Sequence variants of a minibinder against a bacterial adenylate kinase family enzyme

The target is a bacterial enzyme of the adenylate kinase family.

Target sequence: MQKIVIFGNAGSGKTTLARHYANHYGLARLDLDTLAWTDATPPSRKALCDSAEEIETFIAQNRKWVIEGVYAGLLGVAIVRADQLFFMNPGVEACVANCKSRPWEPHKYKSAAQQDKNLAMLIEWVRRYPNRRDEYSLAAHRALFDSFTGEKKEVTRNDENLPSPRSAFKSLTVR

Starting binder sequence: MSRLKRIARYLKSQIEEYGEEGLKSIDKDERKFFLNLVDFVEENDVDEDNDDIREMLAYALDTIEEAIEEAKKRRKKQ

Here is the predicted structure of the unmutated complex.
Amino acid sequence: MQKIVIFGNAGSGKTTLARHYANHYGLARLDLDTLAWTDATPPSRKALCDSAEEIETFIAQNRKWVIEGVYAGLLGVAIVRADQLFFMNPGVEACVANCKSRPWEPHKYKSAAQQDKNLAMLIEWVRRYPNRRDEYSLAAHRALFDSFTGEKKEVTRNDENLPSPRSAFKSLTVR
Amino acid sequence: MSRLKRIARYLKSQIEEYGEEGLKSIDKDERKFFLNLVDFVEENDVDEDNDDIREMLAYALDTIEEAIEEAKKRRKKQ
Repeated sequence: MQKIVIFGNAGSGKTTLARHYANHYGLARLDLDTLAWTDATPPSRKALCDSAEEIETFIAQNRKWVIEGVYAGLLGVAIVRADQLFFMNPGVEACVANCKSRPWEPHKYKSAAQQDKNLAMLIEWVRRYPNRRDEYSLAAHRALFDSFTGEKKEVTRNDENLPSPRSAFKSLTVR
Repeated sequence: MSRLKRIARYLKSQIEEYGEEGLKSIDKDERKFFLNLVDFVEENDVDEDNDDIREMLAYALDTIEEAIEEAKKRRKKQ
């Protein structure tokens, strides 16, 4: 049972955990934010039913997966199929510190200077999370987490051990 | 042209077209944040896999489209 949904603020470690699970446990990975908008000119928001169809197609094609995102509407679709949830919520100050301490990320930026130029905007974005009431917000993510009845973990500190997928616990018990 | 740059150009054009009055449902500081964001994306060649920029642009697009819808409703009531 390796069907995992991960969500949280920018700087919370959600993408790091999703990549870790994908690489170490052979899970297919999907970033829901890539499904939110059309390729049209001008760009437009996809209807939720169209984004949901793409999510369901991904889930149908992959027995084991990790899905990450920030968009509560899209997360709600994926969560219906999930075995486990991880809510990455170390708090705003930890997210800000994480953004400031990031090493150069060549897969995201063309240079360290470009990454540094973006930092002030990213910090402002991170700080807005607890005060918002939209689908990118702490409140929306809290509601998703609280309503889920399966196995779930809220990660509240940067130095918590990364949670293992449920199947890893079964392996440990087979000694 | 990258998808992120296309979104940024579109958003900048909408901010210019609707102006402060058209986008008044968005507070002044947030409009400034959006202008800074779209200018950064236009002036730089950011990677399509940049999740930080994608998240911020997705939020900007949502917020500006909602404000445009509110502006259209105000014009219909007049």

All structures and effects on binding described here are computational predictions rather than measurements.

Introducing R3L+D49G into the starting binder raises its predicted affinity for the target. In helix 1, R3 lies against target W37 and forms a salt bridge with target D39. Leucine keeps the tryptophan contact, while binder R6 takes over the bridge and hydrogen bonds to the backbone of target A40. Loop position 49 makes no lasting contact before or after, although glycine may let the loop bend more freely. Neither mutation can be credited alone, and both are carried forward.

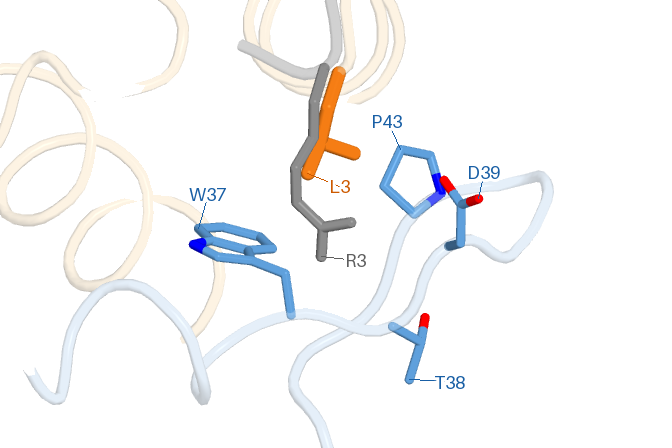
R3L beside target W37, T38, D39 and P43, with the old side chain in gray, the new one in orange and target residues in blue. Each close-up shows one of several predicted models, with close polar atoms joined by dashes; the description keeps to bonds found in a majority of the models.

The predicted outcome of L37W is a loss of binding relative to the best design so far. This helix 2 position rests against target M121 with either side chain, so the larger ring finds no new partner, and neighbouring binder N36 loses its own contact with M121. Tryptophan may be too bulky to sit well here, and leucine stays.

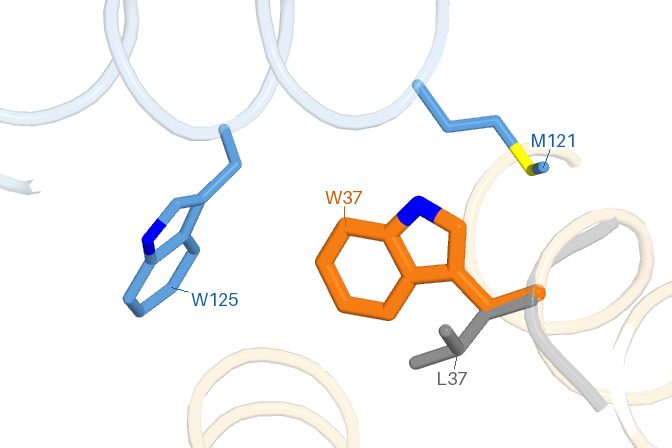
Binder mutation L37W with target M121 and W125.

Y10W+L37V yields a binder expected to grip the target just as firmly as the best design so far. In helix 1, tryptophan covers target P42 and P43 as tyrosine does, and in helix 2, valine still reaches target M121. Both mutations preserve a nonpolar contact, which probably explains why they are tolerated. Neither is adopted.

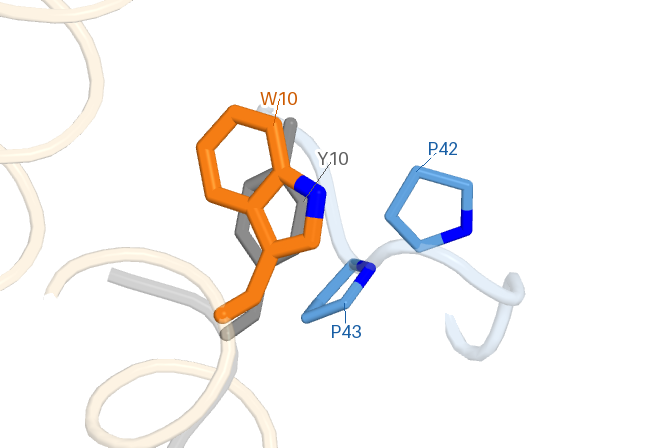
Y10W with target P42 and P43.

The R6K+Y10W variant, set against the best design so far, is modelled as an equivalent binder. W10 again lies over the target prolines. Lysine at helix 1 position 6 only grazes target P43, giving up the arginine's salt bridge to target D39 and hydrogen bond to the A40 backbone. These polar links therefore seem dispensable, at least alongside W10. The design is left unchanged.

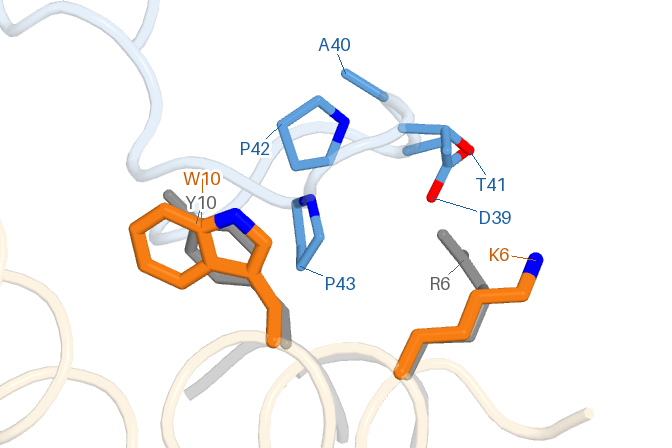
R6K+Y10W along the target loop from D39 to P43.

Predicted affinity for the G49D+E70K variant goes down. The restored loop aspartate forms a salt bridge with target R19, while position 70 in helix 3 has no stable contact as either residue. Elsewhere, binder E30 loses a salt bridge to target R132. The local contacts do not explain the decline, which could reflect lost loop flexibility or the charge reversal at position 70. G49 and E70 remain.

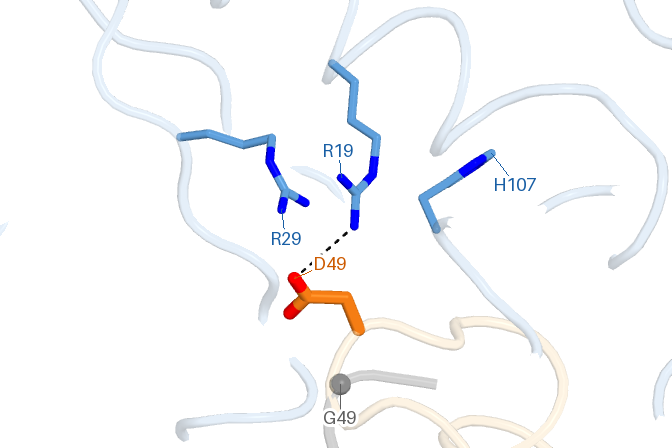
G49D with target R19, R29 and H107.

With R54Y+L61Y, computed binding comes out stronger than for the best design so far. Both positions lie in helix 3. Y54 gives up the arginine's hydrogen bond to the backbone of target D33, but stays against that residue and also reaches target W37. Y61 meets target W37, S44 and R45, as leucine does. Aromatic rings plausibly offer a broader surface to the target's tryptophan and arginine, though the share of each tyrosine is unresolved. Both are carried forward.

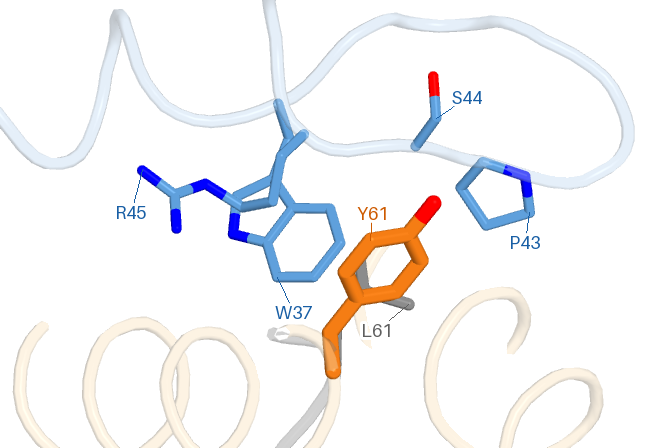
L61Y with target W37, P43, S44 and R45.

Introducing L37Y+F40W lowers the binder's predicted affinity. Both helix 2 positions keep their partners around target M121, while Y37 adds a hydrogen bond to target N118 and W40 extends to target Q114. Added contacts thus need not mean a better fit. Together with L37W, the result suggests limited room for a large ring at position 37, although W40 may also be responsible. The pair is set aside.

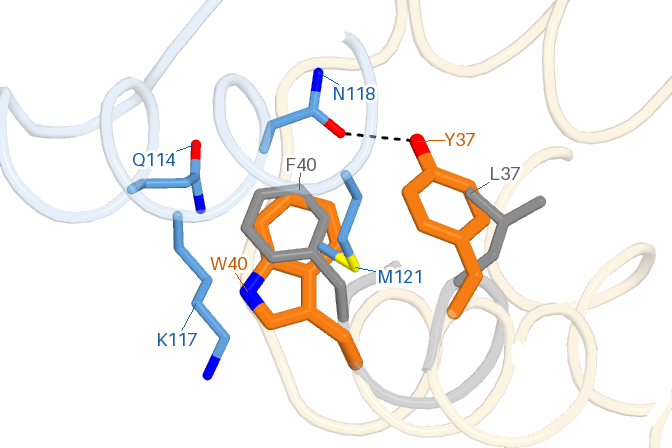
L37Y+F40W facing target Q114, K117, N118 and M121.

The outcome of D47P is a predicted gain in binding. In the loop before helix 3, aspartate touches target H107 and K108, shares a backbone hydrogen bond with K108 and pairs with K110. Proline loses both polar links but lies along the whole target stretch from H107 to K110. An uncharged side chain may suit this site because it is less costly to withdraw from water. P47 joins the best design so far.

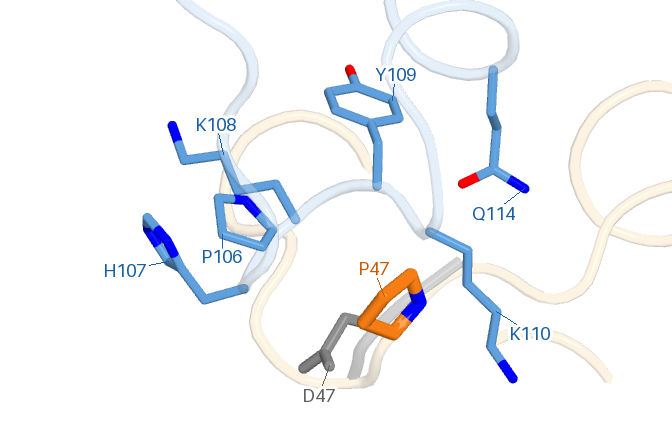
D47P beside target residues P106 to K110 and Q114.

N50L+L57R yields a binder predicted to grip the target far less firmly than the best design so far. Before mutation, loop residue N50 hydrogen bonds to the backbone of target K108 and rests against K108 and Y109, while L57 in helix 3 just brushes target W37. The variant cannot be placed reliably on the target, so its contacts are unknown. A leucine side chain cannot supply that hydrogen bond, and arginine may bring an unwelcome charge near target R45. Neither is kept.

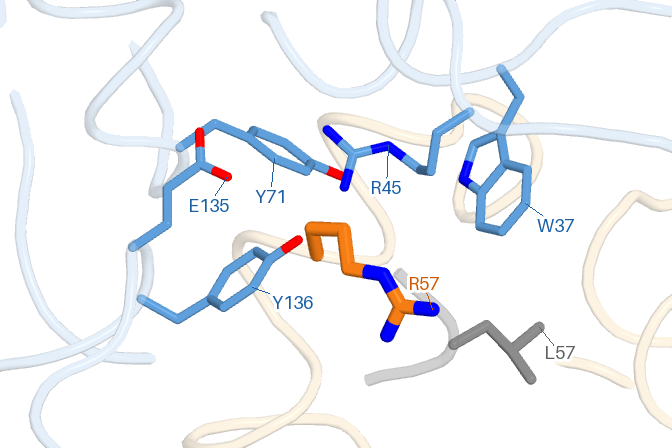
L57R, with the variant laid onto the earlier design's pose, among target W37, R45, Y71, E135 and Y136.

Set against the best design so far, the P47S variant is predicted to be an equivalent binder. Serine keeps the contacts with target H107 and K108 and hydrogen bonds to the backbones of P106 and K108, while binder V46 picks up target Y109. The proline ring is apparently not essential, and the advantage over aspartate may lie in the lack of charge that serine and proline share. P47 is retained.

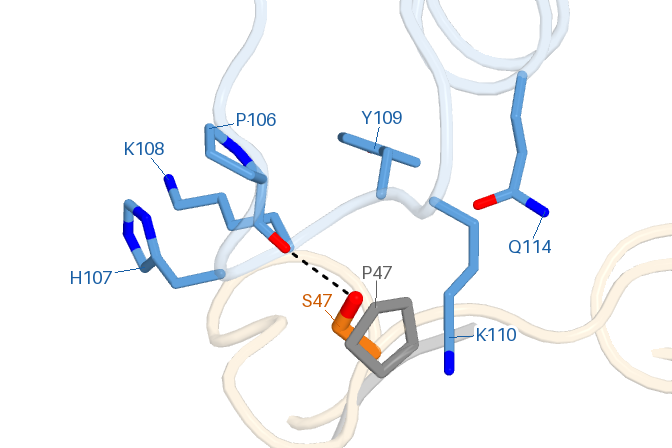
P47S beside target residues P106 to K110 and Q114.

For the N44Y+D51N variant, predicted affinity falls. In the loop, tyrosine makes fuller contact with target Q114 and K117 than asparagine does. In helix 3, N51 replaces an apparent repulsion from target D31 and D33 with hydrogen bonds, but forfeits the salt bridge to target K108. That bridge may be worth more than the repulsion costs, although an effect of Y44 cannot be excluded. Both mutations are dropped.

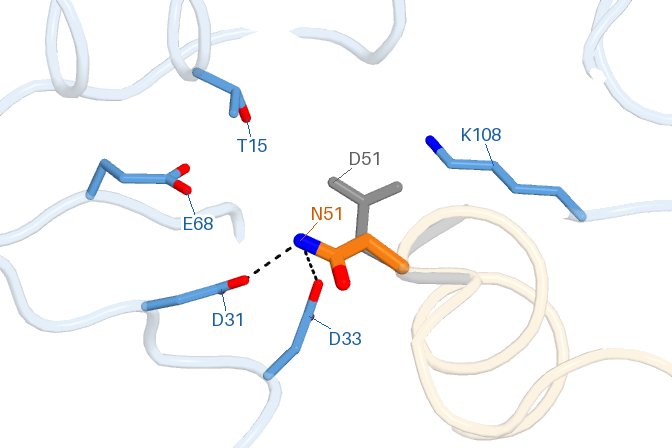
D51N among target T15, D31, D33, E68 and K108.

With F40V, modelled binding comes out weaker than for the best design so far. From helix 2, phenylalanine spans target Y109, Q114, K117, N118 and M121, whereas valine reaches only N118 and M121. This single mutation ties the loss to position 40, most likely because a short side chain cannot cover both the target helix and the adjoining loop. F40 stays.

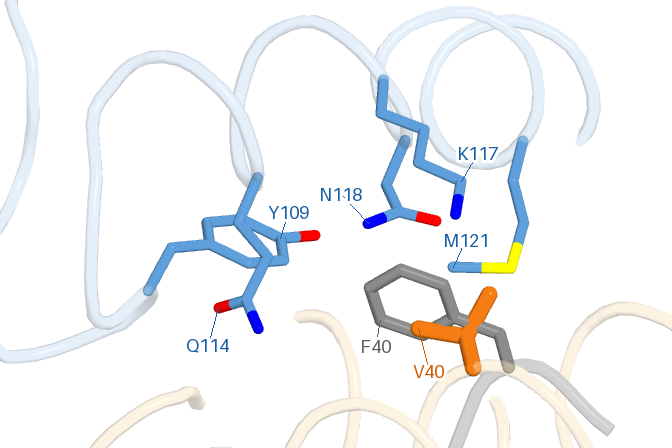
F40V with target Y109, Q114, K117, N118 and M121.

Introducing E30R+M56E sharply lowers predicted affinity. In helix 2, the salt bridge from E30 to target R128 gives way to an encounter between positive charges. In helix 3, glutamate still lies against target W125, but puts a carboxylate where methionine offers a nonpolar surface. Either charge repulsion or charge burial could account for the loss, and neither mutation is carried forward.

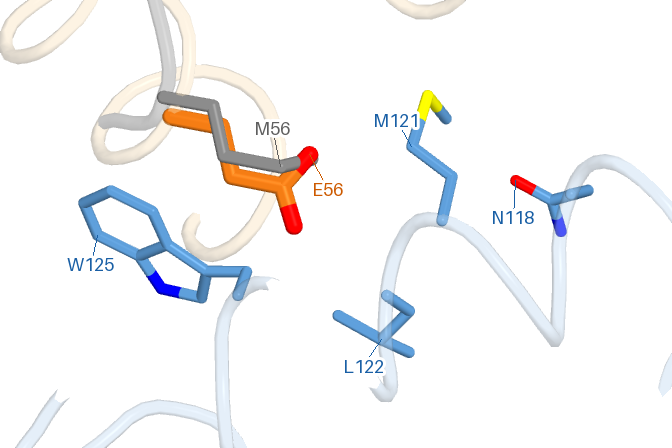
M56E with target N118, M121, L122 and W125.

The computed outcome of R6F+I7W is a large loss of binding. In helix 1, R6 touches target P43 and hydrogen bonds to the A40 backbone, whereas phenylalanine finds no lasting partner. W7 meets target W37 and P43, as isoleucine does. Since the earlier K6 variant tolerates losing the same hydrogen bond, crowding by W7 is a plausible cause, though F6 may carry its own penalty. R6 and I7 are kept.

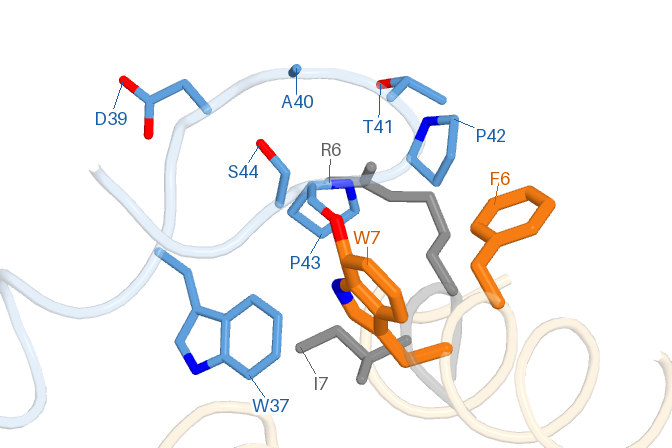
R6F+I7W with target W37 and the loop from D39 to S44.

P47D+N50D yields a binder expected to hold the target less firmly than the best design so far. Of the target stretch that proline covers, D47 touches only K108. D50 hydrogen bonds to target Y109 but loses the asparagine's bond to the K108 backbone. The result agrees with the earlier preference for proline over aspartate, leaving the separate effect of D50 uncertain. The binder loop stays as it is.

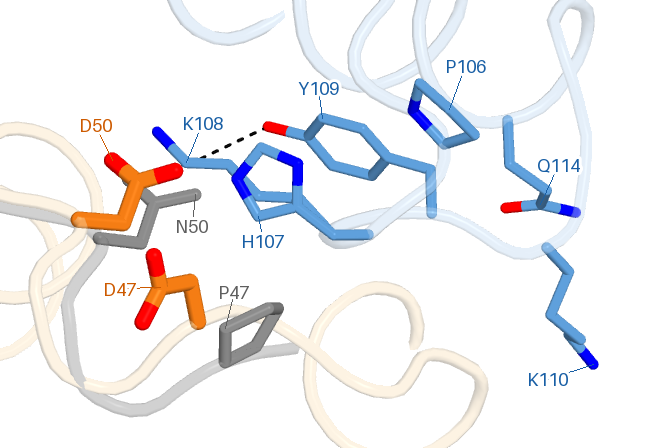
P47D+N50D beside target residues P106 to K110 and Q114.

The I53M+Y61M variant is modelled as equivalent to the best design so far. Within helix 3, position 53 only skims the target, near N118, as either residue. M61 keeps target W37 and R45 while losing S44. An aromatic ring thus seems unnecessary at position 61, where a long nonpolar side chain may serve as well. Neither mutation is adopted.

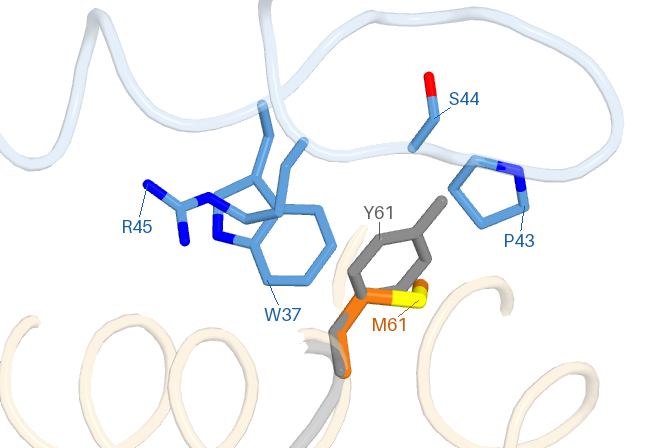
Y61M with target W37, P43, S44 and R45.

Predicted affinity for the Y10M variant stays the same. Tyrosine in helix 1 rests on target P42, and methionine touches both P42 and P43. Taken with the W10 variants, this suggests that the prolines accept a range of sizeable hydrophobic partners. Y10 remains.

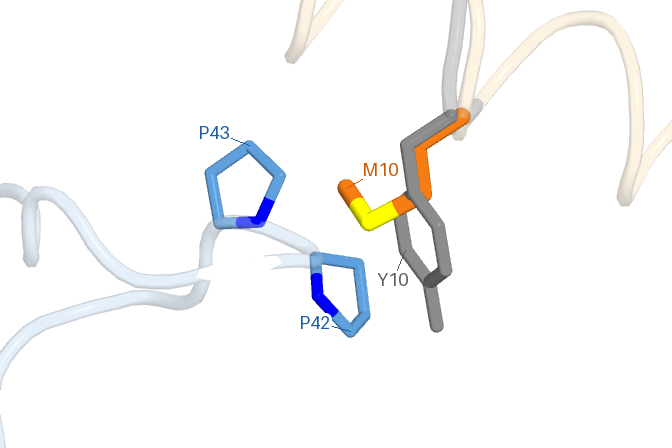
Y10M with target P42 and P43.

With V46D+A58Y, predicted binding comes out far weaker than for the best design so far. In the loop, aspartate loses the valine's faint contacts with target K108 and Q114. In helix 3, A58 is already surrounded by target W37, R45, Y71 and Y136. Tyrosine adds contacts with target D33 and A36 and hydrogen bonds to R45 and Y136, but its bulk may displace the binder, since binder D45 and P47 both lose target K110. The new charge at position 46 could also contribute, and neither mutation is kept.

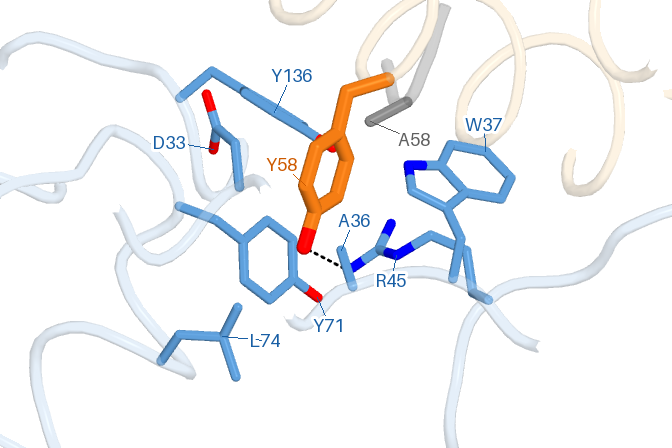
A58Y among target D33, A36, W37, R45, Y71 and Y136.

The best design overall carries R3L+D47P+D49G+R54Y+L61Y. It is predicted to bind far better than the starting design, and its interface is modelled with confidence.

Final binder sequence: MSLLKRIARYLKSQIEEYGEEGLKSIDKDERKFFLNLVDFVEENDVPEGNDDIYEMLAYAYDTIEEAIEEAKKRRKKQ

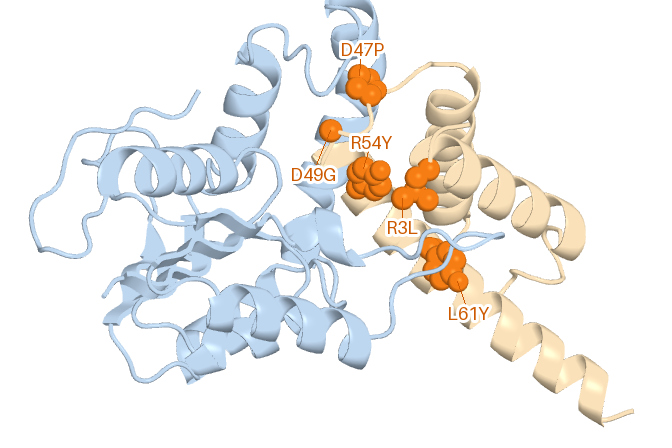
The final complex, with the target in pale blue, the binder in pale orange and side chains that differ from the start as orange spheres.

The predictions favor a binder that covers the target's nonpolar patches with side chains of matched size. Around target W37 and the nearby prolines, these are binder I7, Y10, Y54, A58 and Y61. Positions 54 and 61 do well together as tyrosines, and positions 10 and 61 also accept methionine, while position 58 probably needs to stay small and position 7 medium-sized. Along the target helix bearing M121 and W125, binder F33, L37, F40 and M56 supply the hydrophobic surface, with Y59 alongside. The clearest preferences there are for phenylalanine over valine at position 40 and leucine over tryptophan at position 37.

Against target H107 to K110, the predictions favor a compact, uncharged proline or serine at binder position 47, and less certainly glycine at 49 and asparagine at 50. Acidic binder residues meet the target's basic ones, pairing E30 with R128, D51 with K108, D52 with R102 and K108, and D62 with R45. Variants that disrupt the pairs at 30 or 51, put charge at 46, 56 or 57, or bring large rings to 7 or 58 are all predicted to bind less well. These changes are best avoided, with the caution that each is seen only alongside a second mutation.